# Nanobody designs against a MazF family protein

An arginine on one strand of the target, a MazF family transcriptional regulator from Nitrospirota, gives this site a positive charge beside a patch of leucines and phenylalanines. All structures here are modeled, so every effect on binding is a prediction rather than a measurement.

Target sequence: MTSYDRGDVVLATLPFSGLTGIKQRPAVVVSAPHPSVDLLLLPPTSKLEHLQLGEFALADWKAAGLLFPSAIKRGLFTLDSARINRRFGRLTTADQEGLNRALRLWLGL

Starting nanobody: QVQLQESGGGLVQAGGSLRLSCAVSGSTSNINILDWYRQAPGKQRELVASLYSGGSTYYADSVKGRFTITRDNAKNTVYLQMNSLKPEDTAVYYCHALEMLSDGIIVTISYWGQGTQVTVSS

Here is the predicted structure of the unmutated complex.
């Protein structure tokens, strides 16, 4: 079973432009389960300054499985679920509500 | 860099117990998660247990209530206590460390031990 639910925090293998090696990054799953294997992801950042409209700091980044205070910023990715290494955290209900508010703003819903 | 060395594997009868050890050395300050994985012949490697830096744990359903992951910080050693062992627990067990680094973006680096064989006879 490789089903990932919205609000899960996963390790994703993301490409980098230009240089060097395969890297894994944490990312929040924002898509609902779908017959397609592709996921919509938001990678958190440790840059907490200058949050723009809808961007927010996680209230409980430890529940998300993160070692650092982290924020969700605008920057959706689509990724094949085969590039997900594992689930290792989940946003709390409060942080999922913050995520919901951000997505509504960014997607014009 | 992080180095991991497993020990404590072996042959044990069903219903028995083993304790695996993983000595962790090197630069350990940014290790976010310490895991045990296992791989049985012909199967994909699977996550067995995790210990997060904040103290929370995760266990695969197949081992809940039987396996316990712990850490001795003074010895920089992670343990997997395996009780009530079953033949289906037979596998090579791997220690894994996940280092989490940040320079604006958050990235992780995996480190793996060499593995230790656990064989559970019926």
């Amino acid at each position: 079973m490789t089903s990932y639910d919205r609000g899960d925090v996963v390790l994703a293998t993301l490409p980098f432009s230009g240089l060097t090696g395969i890297k894994q990054r944490p990312a929040v799953v924002v898509s609902a389960p779908h017959p397609s294997v592709d996921l919509l992801l938001l990678p958190p950042t440790s840059k907490l300054e200058h949050l723009q409209l809808g961007e927010f700091a996680l209230a409980d980044w430890k529940a998300a499985g993160l070692l650092f205070p982290s924020a969700i910023k605008r920057g959706l990715f689509t990724l094949d679920s085969a590039r997900i290494n594992r689930r290792f955290g989940r946003l709390t209900t409060a942080d999922q509500e913050g995520l919901n508010r951000a997505l509504r703003l960014w997607l014009g819903l | 860099q992080v180095q991991l060395q497993e020990s404590g594997g072996g042959l044990v009868q069903a219903g028995g117990s083993l304790r695996l050890s993983c000595a962790v050395s090197g630069s350990t300050s940014n290790i976010n998660i310490l895991d045990w994985y296992r791989q049985a012949p012909g199967k994909q490697r699977e996550l067995v247990a995790s210990l997060y830096s904040g103290g929370s744990t995760y266990y695969a359903d197949s081992v809940k209530g039987r396996f316990t992951i712990t850490r001795d910080n003074a010895k920089n050693t992670v343990y997997l206590q395996m009780n009530s062992l079953k033949p289906e627990d037979t596998a090579v067990y791997y220690c894994h460390a996940l280092e989490m680094l940040s320079d604006g973006i958050i990235v992780t680096i995996s480190y793996w031990g060499q593995g230790t064989q656990v064989t559970v006879s019926s």

Numbering runs sequentially along each chain, without an antibody scheme. That arginine is target Arg86, which forms a salt bridge with binder Asp35 in CDR1 and a hydrogen bond with binder Ser50 in CDR2. The binder's CDR3 lies across the hydrophobic patch and pairs its backbone with target Gln24. Each candidate edits the current lead, initially the starting nanobody.

1. The binder with M100L+S110N should bind the target less avidly than the current lead. In CDR3, binder Leu100 covers target Leu66, Leu67, Phe68 and Phe88 as methionine does, and position 110 still only grazes target Gln24. Binder Leu98 and Thr108 lose target Leu11, however, so branched leucine may shift the loop.

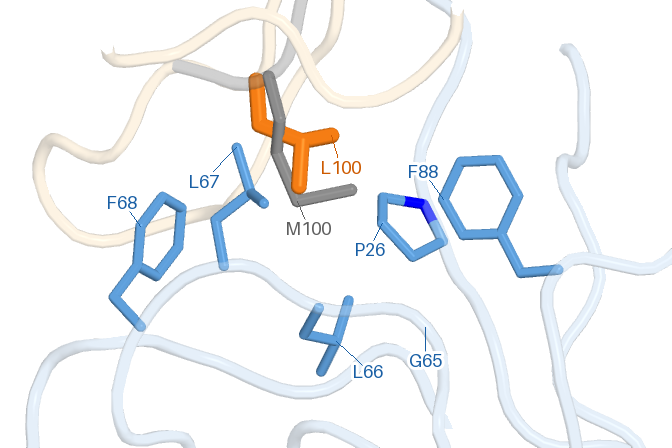
M100L near target Leu66, Leu67, Phe68 and Phe88, with the old side chain gray, the new one orange and target residues blue. Here and below, any dashes link polar atoms that lie close in one sampled model; only those that persist from model to model count as bonds in the text.

2. One would expect the N32Q+L101R variant to bind more tightly than the current lead. In CDR1, the longer Gln32 keeps asparagine's backbone hydrogen bond to target Gly65 and its packing on Leu67, and also reaches Phe88. Binder Tyr37 gains a hydrogen bond to target Arg86, while position 101 stays peripheral. Neither edit is isolated, and both carry forward.

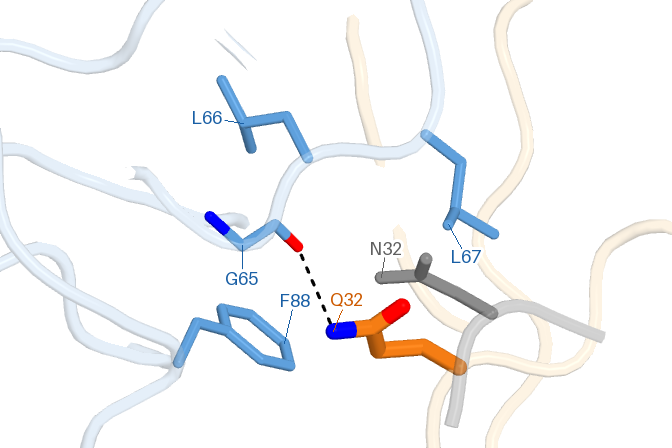
N32Q beside target Gly65, Leu67 and Phe88.

3. The S102W+I106L variant is predicted to be a much weaker binder than the current lead, and has no reliable modeled pose. In the lead's CDR3, Ser102 hydrogen-bonds to target Ser46 and rests on Phe68, while Ile106 fits against target Pro26, Thr45 and Ser46. Tryptophan's bulk or leucine's different branching could spoil this fit.

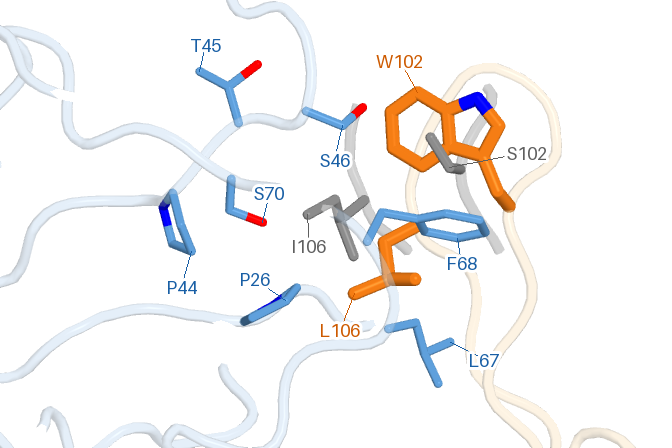
S102W+I106L near target Pro26, Thr45, Ser46 and Phe68.

4. L98W+I106Q seems to diminish predicted affinity. Binder Gln106 keeps target Pro26 but trades packing on Thr45 and Ser46 for hydrogen bonds to Ser46 and Ser70. Binder Trp98 keeps target Leu11 and exchanges Phe88 for Gln24. The new polar bonds may not repay the lost hydrophobic contact.

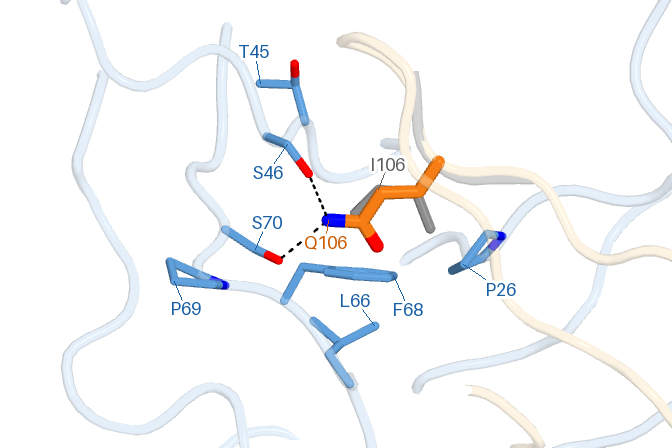
I106Q among target Pro26, Thr45, Ser46 and Ser70.

5. Under G104D+I106F, computed affinity goes down sharply. Binder Gly104 has a backbone hydrogen bond to target Thr45, which aspartate loses while only brushing Lys47. Binder Phe106 spreads onto target Pro44, Phe68 and Ser70, but binder Met100 leaves target Leu66 and Phe88. The ring may displace the loop, or the turn may need glycine's flexibility.

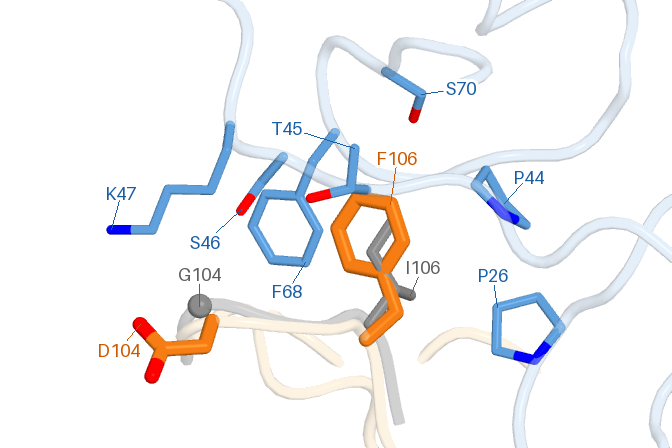
G104D+I106F near target Pro26, Thr45, Lys47 and Phe68.

6. The binder with N30S+Q32M roughly matches the current lead in predicted binding, so neither edit is kept. Binder Met32 gives up the hydrogen bond to target Gly65, retains Leu67 and Phe88, and adds Leu11. Binder Ser30 loses asparagine's contact with target Phe68. Gains and losses may cancel.

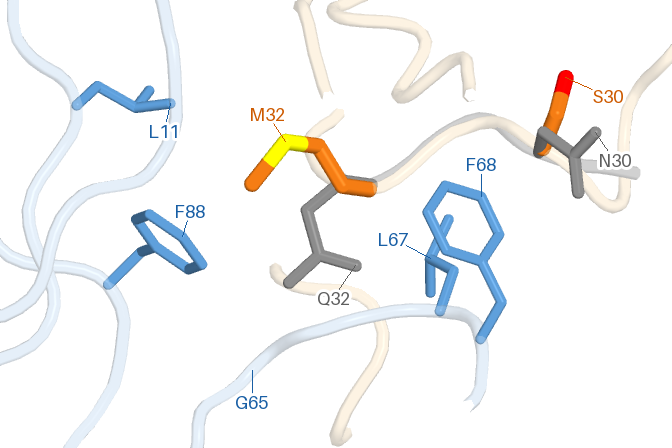
N30S+Q32M near target Leu11, Leu67, Phe68 and Phe88.

7. The binder with I31E+I106W should bind far less avidly than the current lead, and the model cannot place it convincingly. Binder Ile31 only skims target Leu67, whereas Ile106 sits against target Pro26, Thr45 and Ser46. An oversized tryptophan is the likelier cause, though the added charge may contribute.

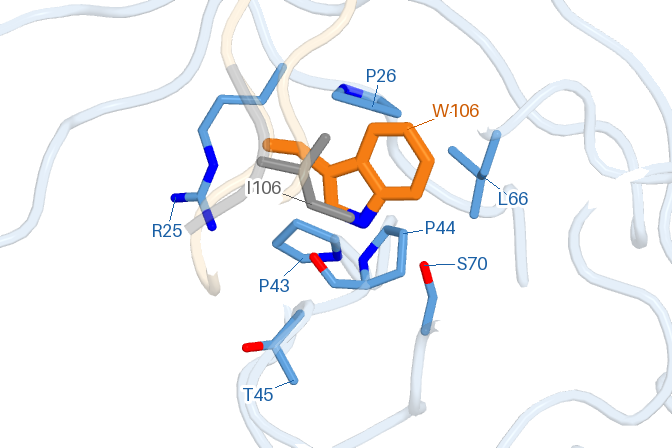
I106W, laid onto the lead's pose, near target Pro26, Pro44 and Thr45.

8. One would expect the D35W variant to bind far more weakly than the current lead. It yields no trustworthy pose. This single edit replaces the carboxylate paired with target Arg86 by a large neutral ring, removing the salt bridge and probably crowding the arginine.

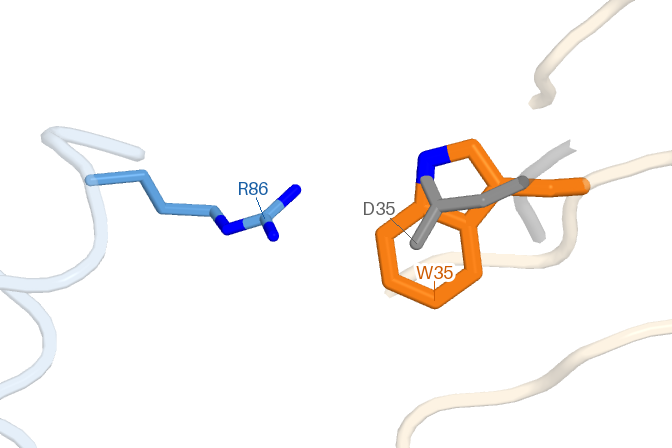
D35W beside target Arg86.

9. The I105E+T108P variant is modeled as much the weaker binder, without a dependable pose. In the lead, binder Ile105 lies on target Phe16 and Arg25, and Thr108 touches target Leu11 and pairs backbones with Gln24. Glutamate puts charge on a hydrophobic contact and proline lacks a backbone NH, so either could disrupt binding.

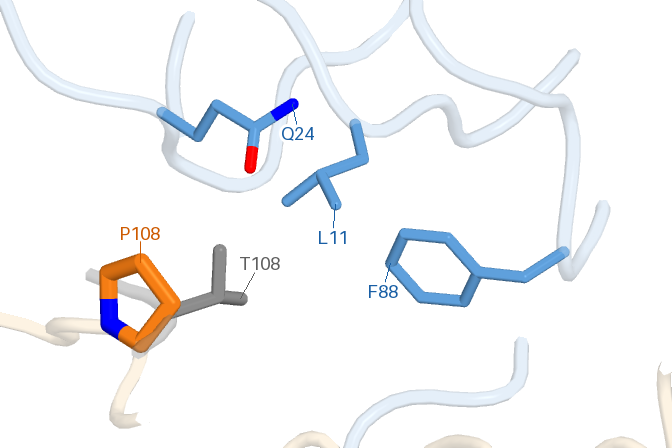
T108P near target Leu11, Gln24 and Phe88.

10. T108G seems to lower predicted affinity. Binder Gly108 preserves the backbone pairing with target Gln24 but has no side chain to rest on Leu11. Farther away, binder Tyr37 loses its bond to target Arg86. Backbone pairing alone appears insufficient at 108, and glycine may also loosen the loop.

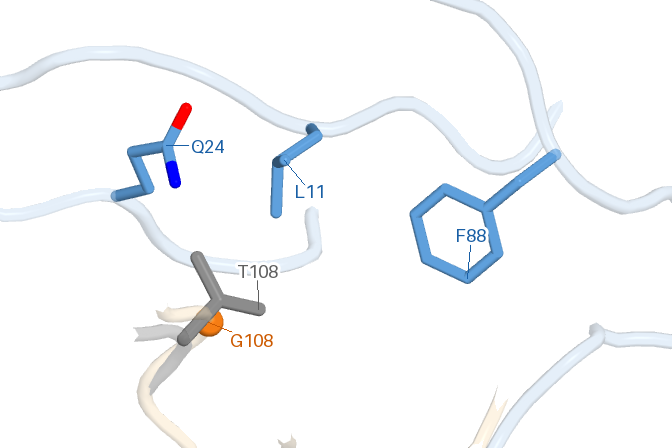
T108G near target Leu11, Gln24 and Phe88.

11. Under I106T+S110G, expected affinity falls steeply, and no credible pose emerges. Threonine keeps isoleucine's branching but offers a smaller, more polar surface to target Pro26, Thr45 and Ser46. Binder Ser110 has only marginal contact with target Gln24, which points toward position 106, although glycine could destabilize CDR3.

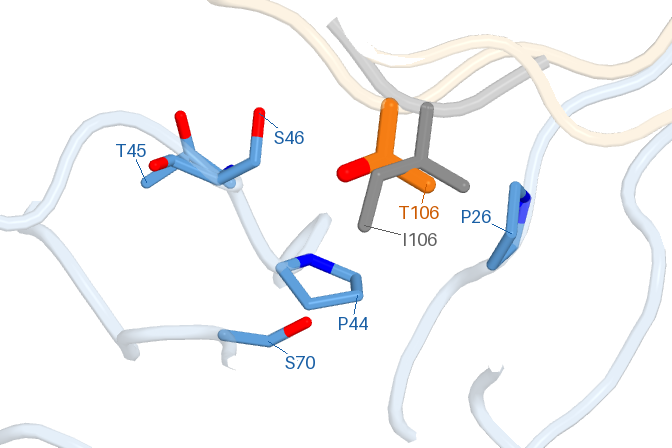
I106T among target Pro26, Thr45 and Ser46.

12. The binder with S102A+T108V is predicted to outbind the current lead. Binder Ala102 loses the hydrogen bond to target Ser46 but stays on Phe68. Binder Val108 replaces threonine's hydroxyl with a methyl, keeps target Leu11 and the Gln24 backbone pairing, and adds packing on Gln24, Arg25 and Phe88. Nonpolar contact plausibly outweighs the lost hydroxyls, and both edits carry forward.

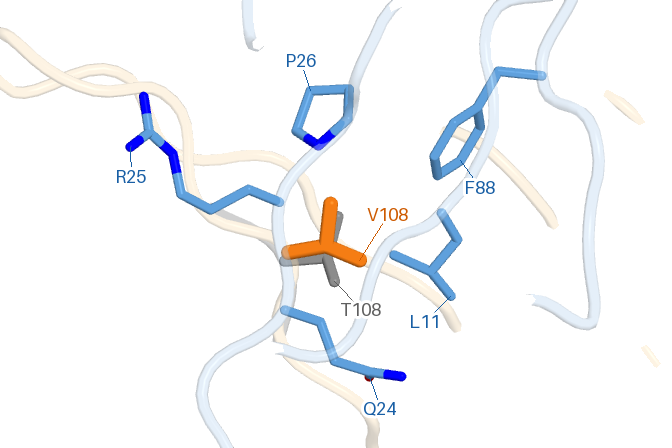
T108V among target Leu11, Gln24, Arg25 and Phe88.

13. The binder with Q32F should bind more avidly than the current lead. Binder Phe32 sacrifices the hydrogen bond to target Gly65 and sets a ring against Leu67 and Phe88, a hydrophobic surface that likely suits it better than an amide. Binder Val108 shifts from target Arg25 and Phe88 to Pro26. The edit is kept.

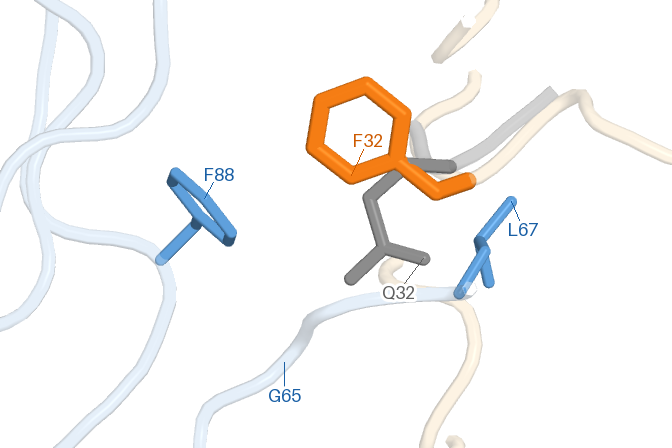
Q32F beside target Gly65, Leu67 and Phe88.

14. One would expect the N30D+D35V variant to bind more weakly than the current lead. Binder Asp30 holds target Phe68 but loses Leu67, and neutral Val35 hardly reaches target Arg86. The missing salt bridge is a plausible cause, though placing charge beside the hydrophobic patch may also cost something.

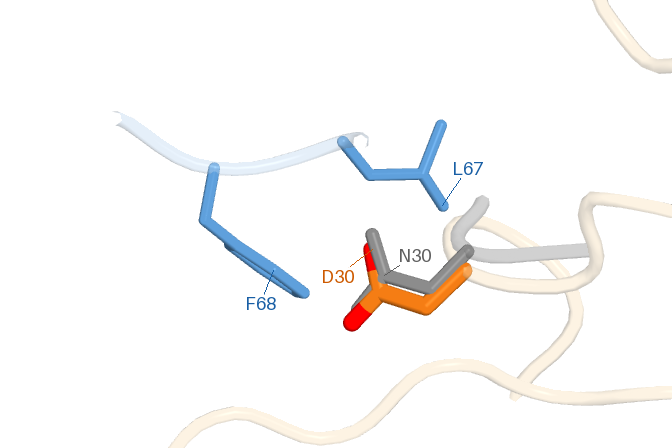
N30D beside target Leu67 and Phe68.

15. The F32L variant is computed to be neither clearly stronger nor weaker than the current lead. Binder Leu32 covers target Leu67 and Phe88 just as the ring does, suggesting that hydrophobic contact matters more here than aromaticity. Phe32 stays.

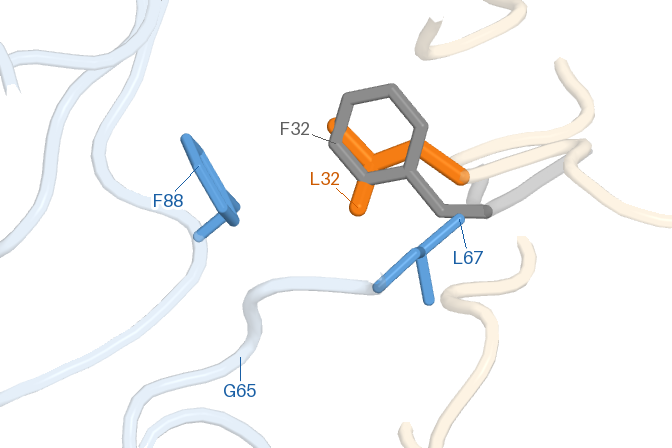
F32L beside target Gly65, Leu67 and Phe88.

16. A102R+V108T seems to reduce modeled affinity. Binder Arg102 keeps target Phe68 and adds Ser46, but finds no charged partner. Binder Thr108 gains hydrogen bonds to target Gln24 while losing packing on Gln24 and Pro26. The result fits a preference for compact nonpolar residues, without separating the two positions.

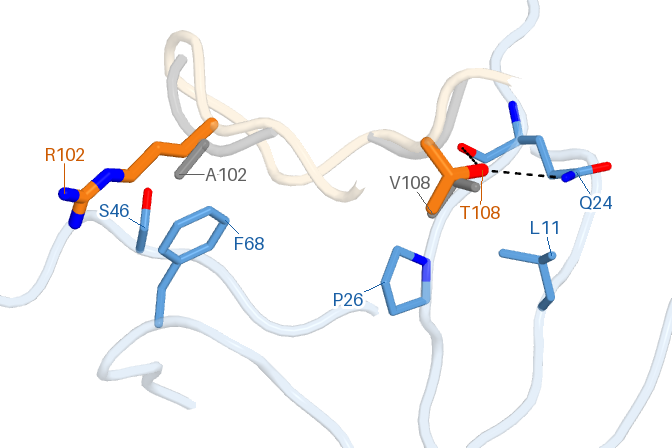
A102R+V108T near target Gln24, Pro26, Ser46 and Phe68.

17. Under D35E+L98P, predicted affinity drops a long way. Binder Glu35 retains the salt bridge to target Arg86, but binder Ser50 loses its bond to that arginine. Binder Pro98 gives up leucine's faint contact with target Leu11 and Arg86. The longer acid may reposition the arginine, or proline may distort the base of CDR3.

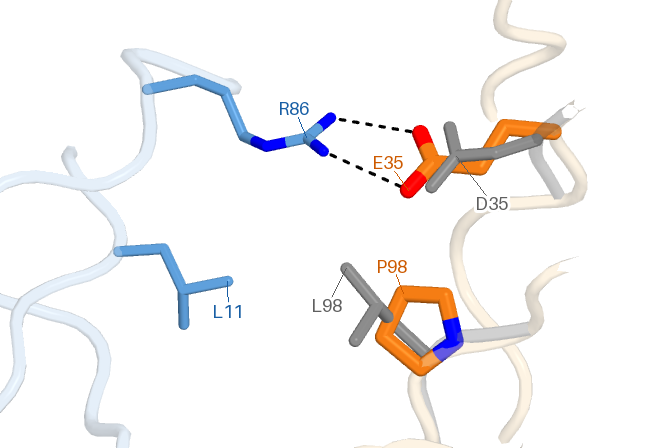
D35E+L98P near target Leu11 and Arg86.

18. The binder with V108L+S110L is expected to underperform the current lead by a wide margin. Binder Leu108 keeps valine's contacts with target Leu11, Gln24 and Pro26, while Leu110 replaces serine's hydrogen bond to target Gln24 with packing. These modest changes do not explain so large a drop.

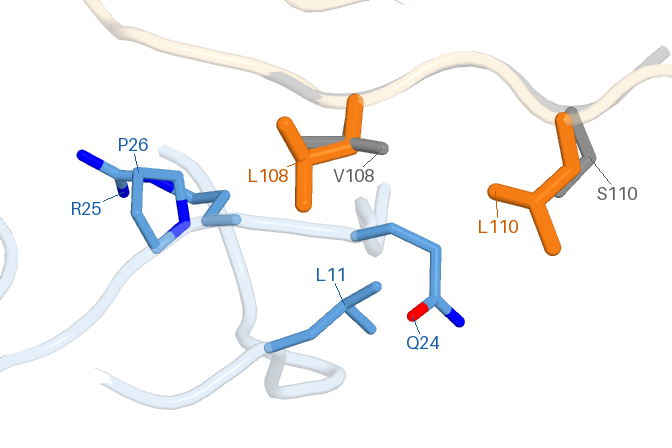
V108L+S110L near target Leu11, Gln24, Arg25 and Pro26.

The best design overall is candidate 13, which differs from the start by N32F+L101R+S102A+T108V. It has a confidently modeled interface and is predicted to bind far better than the starting nanobody.

Final nanobody: QVQLQESGGGLVQAGGSLRLSCAVSGSTSNIFILDWYRQAPGKQRELVASLYSGGSTYYADSVKGRFTITRDNAKNTVYLQMNSLKPEDTAVYYCHALEMRADGIIVVISYWGQGTQVTVSS

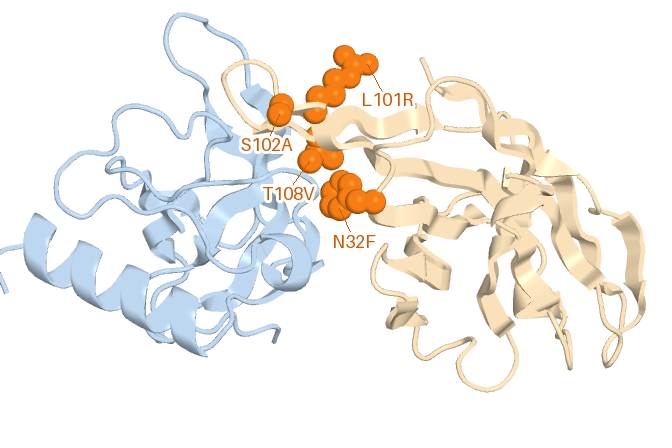
The final complex, with the target pale blue, the binder pale orange and side chains that differ from the start as orange spheres.

The predictions favor a binder that holds target Arg86 with a short acid, Asp35, supported by hydrogen bonds from binder Tyr37 and Ser50. For the target's Leu66, Leu67, Phe68 and Phe88 patch, they favor hydrophobic cover from the binder: phenylalanine or leucine at 32, methionine at 100 and a small residue such as alanine at 102.

Further along CDR3, the favored arrangement has Gly104 at the turn, Ile105 on target Phe16 and Arg25, and Ile106 against target Pro26, Thr45 and Ser46. Every candidate replacing Ile106 is predicted to bind worse, though each carries a second edit. Binder position 108 appears to want a compact hydrophobic side chain such as valine, with its backbone free to pair with target Gln24 and Ser110 bonding alongside. The models argue against bulky rings at binder positions 35, 102 and 106, proline at 98 or 108, and trading hydrophobic packing for extra hydrogen bonds.